# Mutating a nanobody against a ribonuclease P protein

The target is the ribonuclease P protein component from Dermabacteraceae.

Target sequence: MRAASRLRHNDDFRLTTRQGVSAARSHVVVHLAILSSPEVKRIQEEPRVGFVVSKKVGNSVVRSRTKRRLREIMRARLDRLPAYATVVVRTRAGINDIGHDTLVSEVDSALTSALGKLAKRNATHEGTRG

Starting nanobody, numbered sequentially along its chain: QVQLQESGGGLVQAGGSLRLSCTTSGLTFSSTLMSWFRQAPGEEREFVGAIVAKDGNTDYADSVKGRFTISRDNAKNTFYLQMNSLKTEDTAVYYCAAIRLSRGGPPKRWFYWGQGTQVTVSS

Computed backbone of the complex, before any changes:
């Protein structure tokens, strides 16, 4: 994944998780936000993705492998993200026990769900007219 | 200019089926996530499900899983909601909404709504 597509700063992780929408599956949680307001220090049109791999997942070797699996999955999904999007993918217990196809299915489902929730949030702000 | 047009709503008996369509124009269809929402009288708009146009990946609200299916026809720039085993609780105005996933275009618009189509499920 290119450096421009990586979420790097703790503040941006916090903004994404605290102000974004989320969708949880058995082994991952996907957080999604649009970071374009004046209070955002690092505004970027190209989407960025960060990863939070819990120490409960395993030792440093296991965590590095898990992060690489998630990074590869998300690298192929950058074109599913709207402008100014930030995504944080968090691990849940048992992620080492599932195969690649199952993990991909969970990430895809969670990402699609988070995008739908984002659309709902904007619909609420616009209201119903007519 | 982006337009979304729902069609296919109507009156149907409980246990029946109905298919809604959402025809799109003014978007790069392969760079779109489409969502279906519904709103019953006196309630907030409820997420029904979504599909990523490029690869057909879908997700559904728990209340409709196994009964509703979202699909697309990229050649016709059209999304569908197939509703089976309909219940009176499914009575609502159904809206399609699109999220633009491509970069560029109008700077302040990344989502769009249709006008809605009424679905009424009678017992």
């Amino acid at each position: 994944m290119r450096a421009a597509s990586r979420l790097r700063h703790n503040d941006d992780f916090r903004l994404t998780t605290r102000q974004g929408v989320s969708a949880a599956r058995s082994h991952v949680v996907v957080h999604l936000a649009i970071l374009s307001s004046p209070e955002v220090k690092r505004i970027q049109e190209e989407p960025r993705v960060g990863f939070v791999v819990s120490k409960k997942v395993g030792n440093s070797v296991v965590r590095s492998r898990t992060k690489r699996r998630l990074r590869e999955i998300m690298r192929a999904r950058l074109d599913r993200l709207p402008a100014y999007a930030t995504v944080v993918v968090r691990t849940r217990a048992g992620i080492n026990d599932i195969g690649h196809d199952t993990l991909v299915s969970e990430v895809d489902s969670a990402l699609t769900s988070a995008l739908g929730k984002l659309a709902k949030r904007n619909a609420t702000h616009e209201g119903t007219r007519g | 200019q982006v337009q979304l047009q729902e069609s296919g709503g109507g009156l149907v008996q409980a246990g029946g089926s109905l298919r809604l369509s959402c025809t799109t124009s003014g978007l790069t269809f392969s760079s779109t996530l489409m969502s279906w929402f519904r709103q019953a009288p006196g309630e907030e708009r409820e997420f029904v499900g979504a599909i990523v146009a490029k690869d057909g990946n879908t997700d559904y609200a728990d209340s409709v899983k196994g009964r509703f299916t979202i699909s697309r026809d990229n050649a016709k720039n059209t999304f569908y909601l197939q509703m089976n085993s309909l219940k009176t609780e499914d009575t609502a105005v159904y809206y399609c909404a699109a999220i633009r996933l491509s970069r560029g275009g109008p700077p302040k618009r990344w989502f769009y709504w249709g006008q809605g189509t009424q679905v009424t499920v009678s017992s």

All structures and effects described here come from a model's predictions of the interface, not from measurements.

## Step 1: Lys54→Ser + Trp110→Pro

Together, Lys54→Ser + Trp110→Pro are predicted to weaken binding. In the starting nanobody, Lys54 in CDR2 forms a salt bridge with target Asp79, and Trp110 in CDR3 rests against target Leu118 and Asn122. The mutant cannot be placed reliably on the target. Losing the charge, losing the large ring or constraining the loop with proline could each contribute. The starting sequence remains the working design.

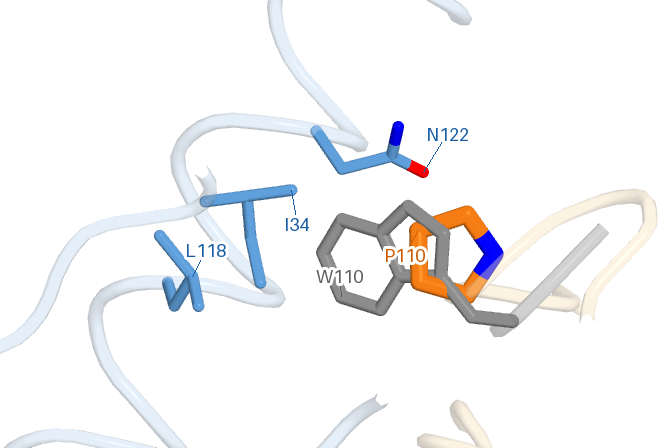
Trp110→Pro near target Ile34, Leu118 and Asn122, with the old side chain in gray, the new one in orange and target residues in blue. In every panel, a dashed line is a polar contact in that particular model; the text counts only contacts that most of the models share.

## Step 2: Leu33→Phe

With Leu33→Phe in CDR1, the nanobody is predicted to bind much more tightly. Leucine touches Thr112 and Leu115 on a target helix, while phenylalanine covers Leu115 and Gly116. Glycine has no side chain, so it probably leaves a flat patch that suits an aromatic ring. The pose also shifts: binder Ile99 and Leu101 reach target Pro82, and binder Asp59 loses its salt bridge to target Arg25. This becomes the working design.

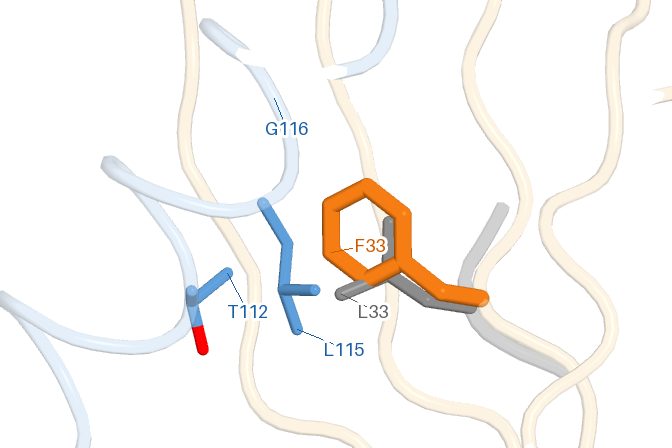
Leu33→Phe beside target Thr112, Leu115 and Gly116.

## Step 3: Phe111→Trp

Phe111→Trp in CDR3 is predicted to weaken binding. Phenylalanine lies against Ala119, Asn122 and Ala123 of the target helix. Tryptophan keeps Asn122 but trades both alanines for Glu126, suggesting that the larger ring fits poorly against these small nonpolar residues. Phe111 stays.

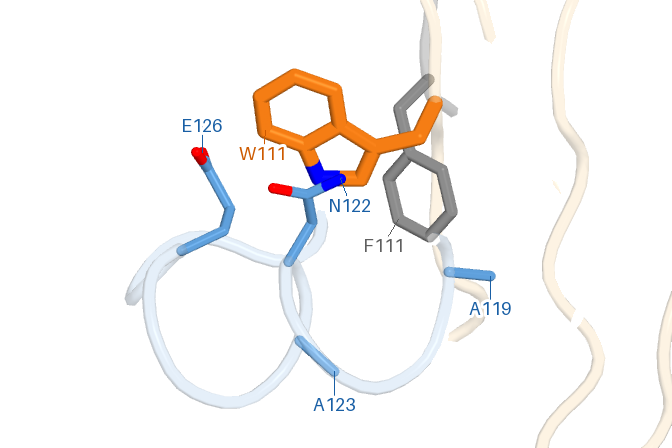
Phe111→Trp with target Ala119, Asn122, Ala123 and Glu126.

## Step 4: Lys108→Glu

The charge reversal Lys108→Glu in CDR3 is predicted to strengthen binding. Lysine touches target Ser36, whereas glutamate makes no lasting contact. Elsewhere, binder Arg103 gains a salt bridge to target Glu46 and packing against Glu45. The benefit may be indirect, through loop positioning or a better charge match to a target rich in basic residues. Glu108 joins the working design.

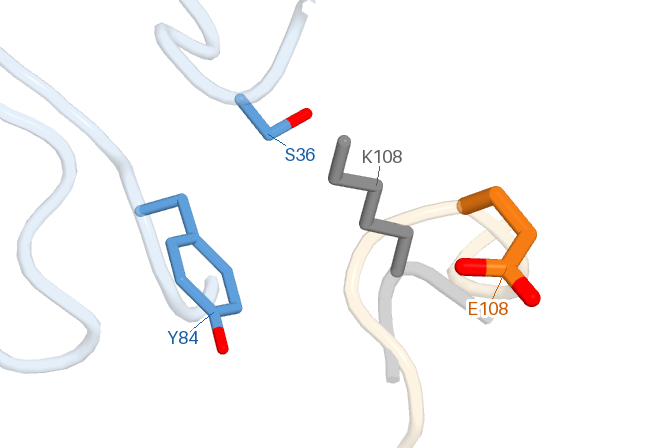
Lys108→Glu near target Ser36 and Tyr84.

## Step 5: Gly104→Ala

Predicted binding is weaker with Gly104→Ala. The backbone of this CDR3 glycine hydrogen-bonds to target Glu45. Alanine loses that bond, and binder Ile99 loses contact with target Leu115 and Leu118. The loop may need a backbone shape that glycine adopts more easily, and Gly104 is retained.

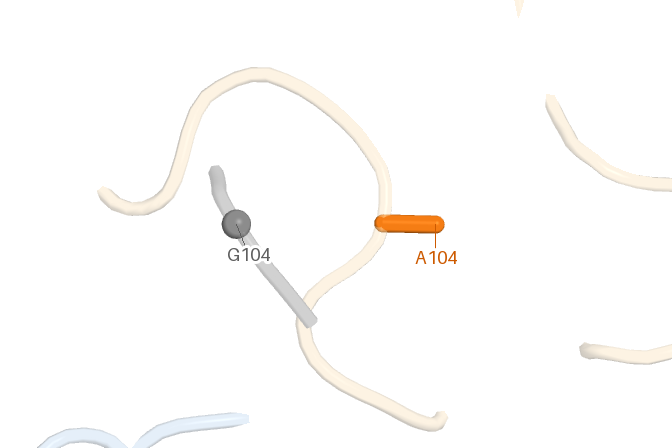
Gly104→Ala, with the old binder laid onto the new pose and no target residue close enough to draw.

## Step 6: Ile99→Leu

The Ile99→Leu mutant is predicted to bind more weakly. Isoleucine in CDR3 nestles against a hydrophobic patch of target Pro82, Leu115, Leu118 and Ala119. Leucine only grazes the first three. The two side chains are the same size but branch at different carbons, so shape appears to matter as well as hydrophobicity. The working design keeps Ile99.

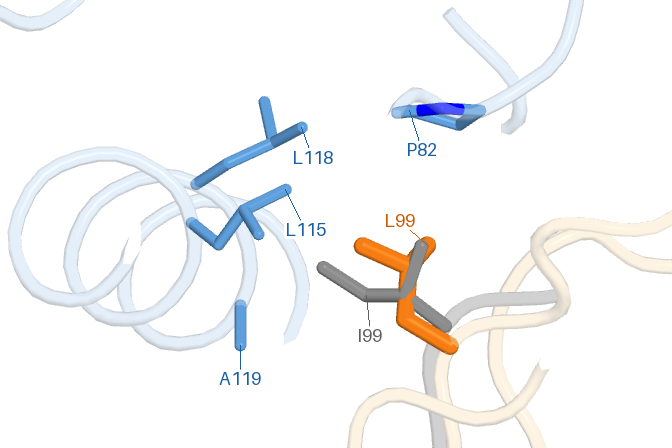
Ile99→Leu against target Pro82, Leu115, Leu118 and Ala119.

## Step 7: Phe33→Leu

Reverting with Phe33→Leu is predicted to weaken binding greatly. Leucine still touches target Thr112 and Leu115 but no longer covers Gly116, and binder Phe37 loses target Ala119. This mirrors step 2 and supports the inference that a ring over Gly116 helps seat the nanobody. Phe33 stays.

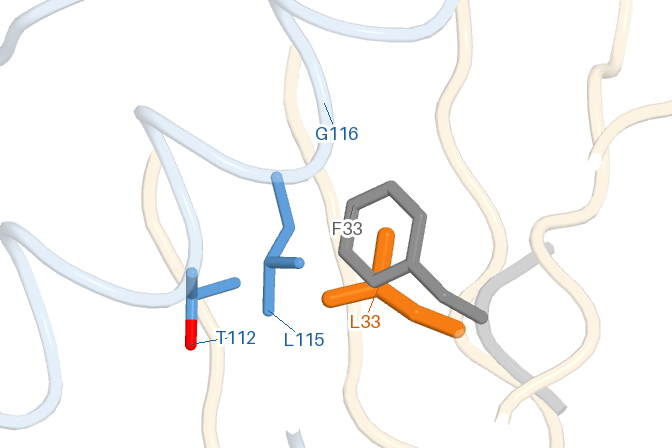
Phe33→Leu beside target Thr112, Leu115 and Gly116.

## Step 8: Asn57→Thr

Asn57→Thr in CDR2 is predicted to weaken binding. Both side chains only brush target Arg80, Asp108 and Thr112, so the contacts do not explain the difference. The mutation is dropped.

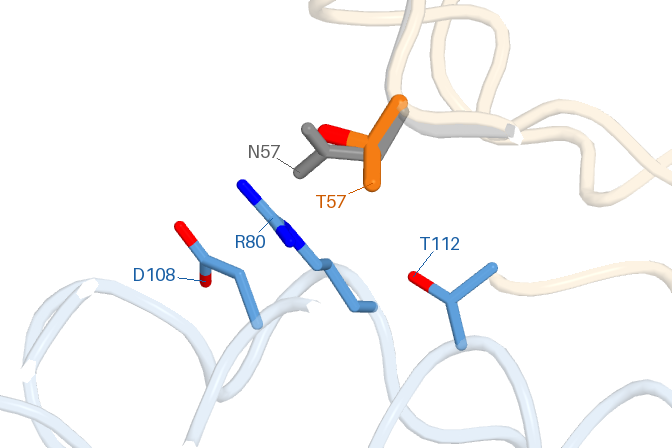
Asn57→Thr near target Arg80, Asp108 and Thr112.

## Step 9: Ser35→Glu

With Ser35→Glu in CDR1, the nanobody is predicted to bind far more weakly. The small serine lightly touches target Ala119, and the glutamate mutant has no dependable pose. A longer, charged side chain probably cannot fit where the helix lies so close, and burying its charge would be costly. Ser35 is kept.

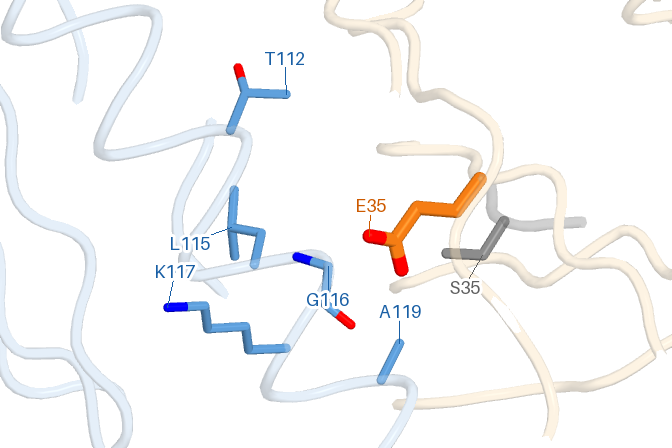
Ser35→Glu facing target Thr112, Leu115, Gly116, Lys117 and Ala119.

## Step 10: Arg103→Gly + Trp110→Leu

The CDR3 pair Arg103→Gly + Trp110→Leu is predicted to strengthen binding. Arginine packs against target Glu45, Pro47 and Ala83, forms a salt bridge with Glu46, and hydrogen-bonds to the backbone of Leu78 and Leu81. Glycine keeps only a faint touch on Ala83. Leucine retains tryptophan's contact with target Ile34 but exchanges Leu118 and Asn122 for Ala83.

Meanwhile, binder Ser102 gains a backbone-to-backbone hydrogen bond with target Leu81, which binder Leu101 now also touches. Smaller side chains may let the two loops settle together, though neither mutation can be credited alone. Both enter the working design.

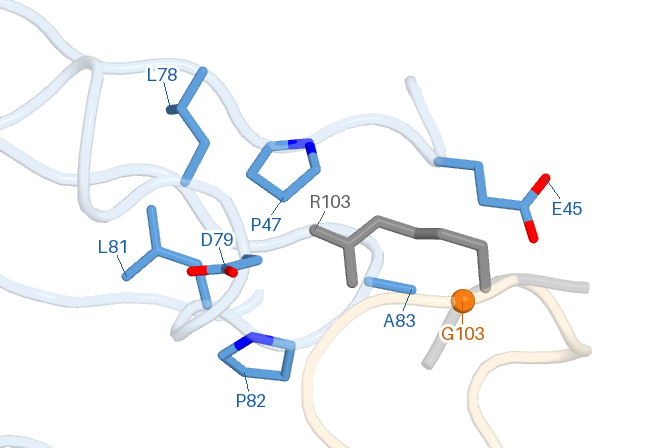
Arg103→Gly with target Glu45, Pro47, Leu78, Asp79, Leu81, Pro82 and Ala83.

## Step 11: Phe33→Tyr

Phe33→Tyr leaves predicted binding about the same. Tyrosine preserves the packing on target Thr112, Leu115 and Gly116 and adds hydrogen bonds to the backbone of Thr112 and Gly116, while binder Ile99 loses target Leu118. The ring seems to be what counts, with the new bonds perhaps only repaying the cost of taking a hydroxyl out of water. Phe33 remains.

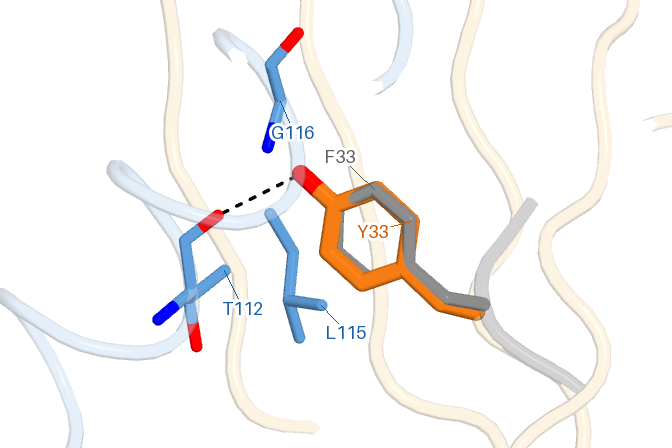
Phe33→Tyr beside target Thr112, Leu115 and Gly116.

## Step 12: Asp55→Thr

Little change in binding is predicted for Asp55→Thr in CDR2. Aspartate forms a salt bridge with target Arg80 but also sits near the negatively charged target Asp108. Threonine still leans on Arg80 and removes both the attraction and the repulsion, which may roughly cancel. The working design keeps Asp55.

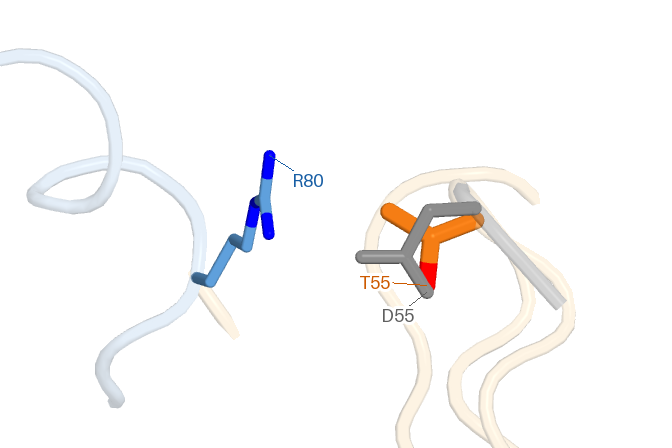
Asp55→Thr next to target Arg80.

## Step 13: Ile99→Asp

Ile99→Asp is predicted to weaken binding sharply. Isoleucine here contacts target Pro82, Leu118 and Ala119, whereas aspartate holds no stable contact. A short, charged side chain is a poor partner for a nonpolar patch. Taken with step 6, this suggests that the site needs both hydrophobicity and a close fit, and Ile99 stays.

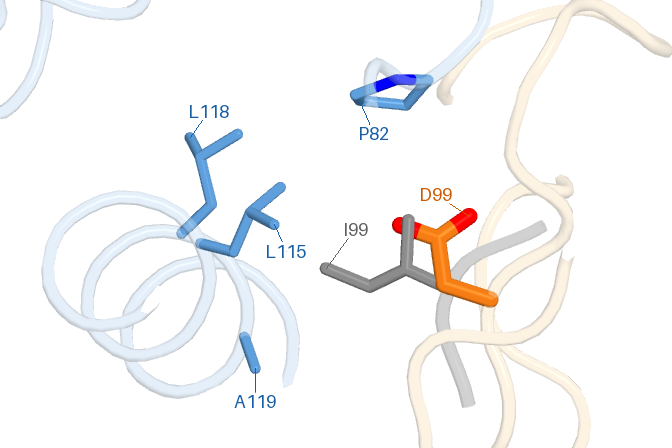
Ile99→Asp facing target Pro82, Leu115, Leu118 and Ala119.

## Step 14: Ser102→Ala

The Ser102→Ala mutant is predicted to bind about as tightly as the working design. This CDR3 side chain swaps contact with target Asp79 for Pro47, while the backbone hydrogen bond to target Leu81 survives. That bond needs no hydroxyl, which probably explains the tolerance. Ser102 is retained.

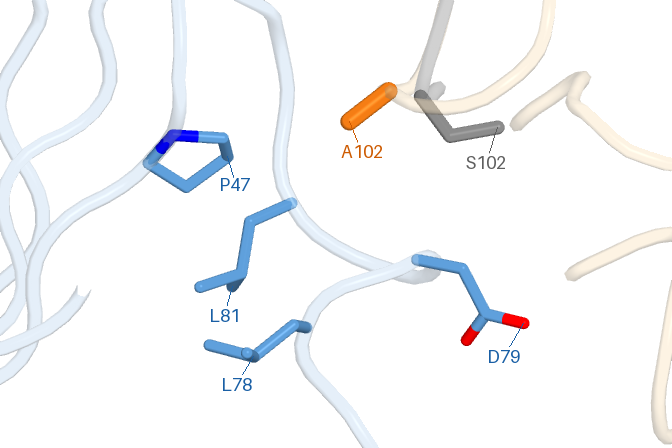
Ser102→Ala near target Pro47, Leu78, Asp79 and Leu81.

## Step 15: Ser35→Ala + Asp59→Tyr

Combined, Ser35→Ala + Asp59→Tyr are predicted to weaken binding greatly. Alanine loses serine's light touch on target Ala119. In CDR2, aspartate rests on target Ser113, whereas tyrosine reaches Asp108 and Thr112 and hydrogen-bonds to Arg80. Binder Lys54 and Ser102 lose packing on target Asp79, and binder Ile99 loses target Leu118. The bulky tyrosine may disturb the fit despite its new contacts, but the two effects cannot be separated. Neither mutation is kept.

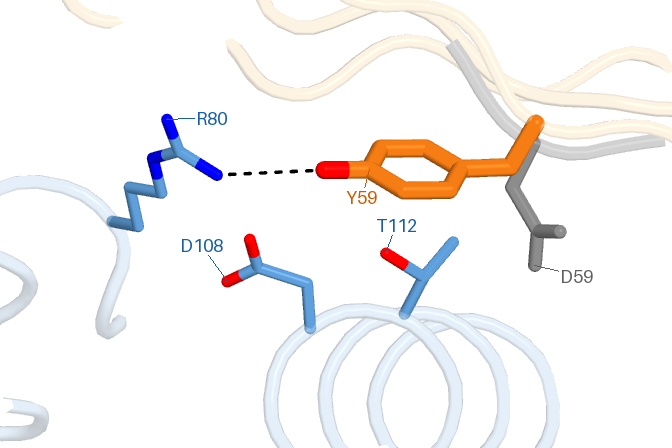
Asp59→Tyr with target Arg80, Asp108 and Thr112, the old binder laid onto the new pose.

## Step 16: Phe111→Leu

With Phe111→Leu, the nanobody is predicted to bind more tightly. In the working design, phenylalanine touches target Leu118 and Asn122. Leucine lies against Ala119, Asn122 and Ala123, and binder Pro107 and Leu110 gain contacts with target Ala83 and Pro82, respectively. Given tryptophan's result in step 3, a compact hydrophobic side chain seems to fit this part of the helix better than a large ring. Leu111 is carried forward.

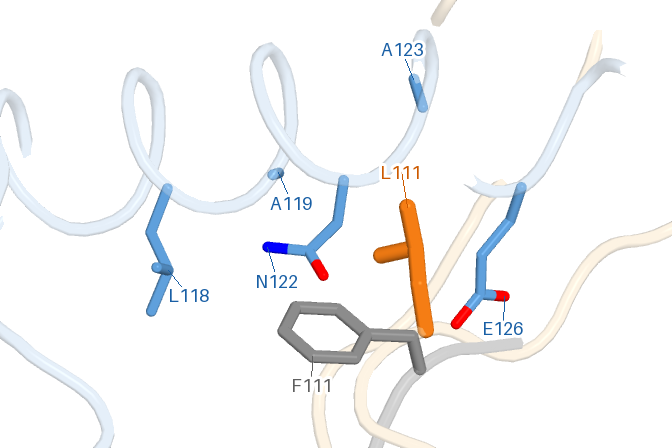
Phe111→Leu with target Leu118, Ala119, Asn122, Ala123 and Glu126.

## Step 17: Phe33→Leu + Leu111→Phe

The double reversion Phe33→Leu + Leu111→Phe is predicted to weaken binding. Binder position 33 again loses target Gly116, while position 111 gains target Ile34 and Leu118 but gives up Ala123. The pose shifts, and binder Lys54 and Asp55 lose packing on target Asp79 and Arg80. The result agrees with the single mutations at both positions, and the working design is unchanged.

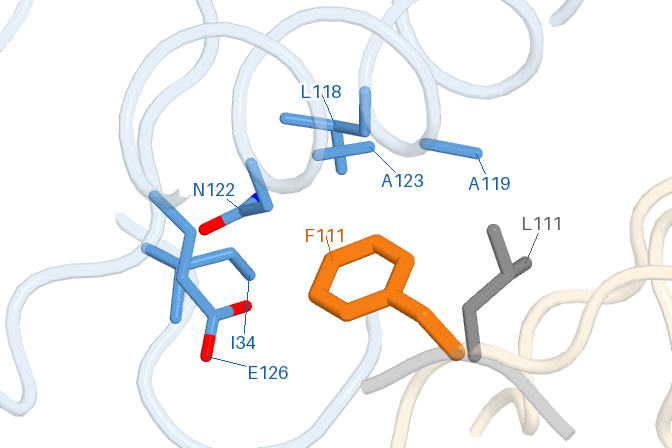
Leu111→Phe with target Ile34, Leu118, Ala119, Asn122, Ala123 and Glu126.

## Step 18: Asp59→Asn + Leu101→Met

Weaker binding is predicted for Asp59→Asn + Leu101→Met. Aspartate sits against target Ser113, while asparagine only skims Thr112 and Ser113. In CDR3, methionine keeps leucine's contacts with target Arg80, Leu81 and Pro82 and extends to Leu115, but binder Ile99 loses target Ala119. Either the lost charge or the longer, more flexible side chain could be responsible. Both mutations are dropped.

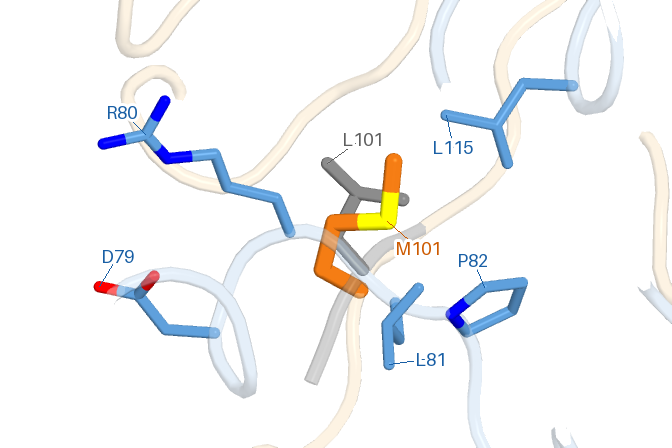
Leu101→Met against target Asp79, Arg80, Leu81, Pro82 and Leu115.

## The final design

The best design is the one from step 16, carrying Leu33→Phe + Arg103→Gly + Lys108→Glu + Trp110→Leu + Phe111→Leu. It is predicted to bind far more tightly than the starting nanobody, and its interface is modelled with confidence.

Final sequence: QVQLQESGGGLVQAGGSLRLSCTTSGLTFSSTFMSWFRQAPGEEREFVGAIVAKDGNTDYADSVKGRFTISRDNAKNTFYLQMNSLKTEDTAVYYCAAIRLSGGGPPERLLYWGQGTQVTVSS

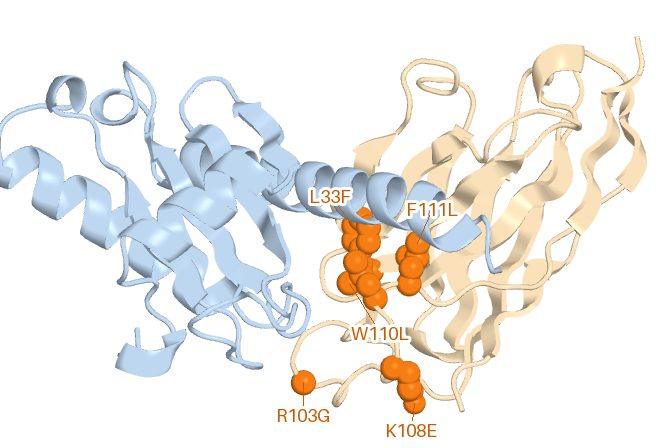
The whole final complex, with the target in pale blue, the binder in pale orange and side chains that differ from the start as orange spheres.

## What this target wants from a binder

The predictions favor close, nonpolar packing along the target helix from Thr112 to Ala123. The clearest preference is for an aromatic ring at binder position 33, phenylalanine or tyrosine, over target Leu115 and Gly116. Isoleucine suits position 99, between target Pro82 and Ala119, and leucine suits position 111, against target Ala119, Asn122 and Ala123. Binder framework residues Phe37, Phe47 and Trp113 line the same helix, although they are never varied here.

The target loop from Asp79 to Ala83 provides the other main surface. Binder Leu101 packs against it, and serine or alanine at position 102 hydrogen-bonds to it through the backbone. Binder Lys54 and Asp55 pair with target Asp79 and Arg80, though the latter salt bridge appears dispensable. Within CDR3, the predictions also favor Gly104, Glu108, and Gly103 together with Leu110.

They disfavor acidic side chains at binder positions 35 and 99, leucine at 33 or 99, threonine at 57 and tryptophan at 111. Both paired mutations that replace binder Asp59 also fare worse, without isolating its role. Extra contacts alone are a poor guide: the predictions favor side chains that let the nanobody sit closely against both the helix and the loop.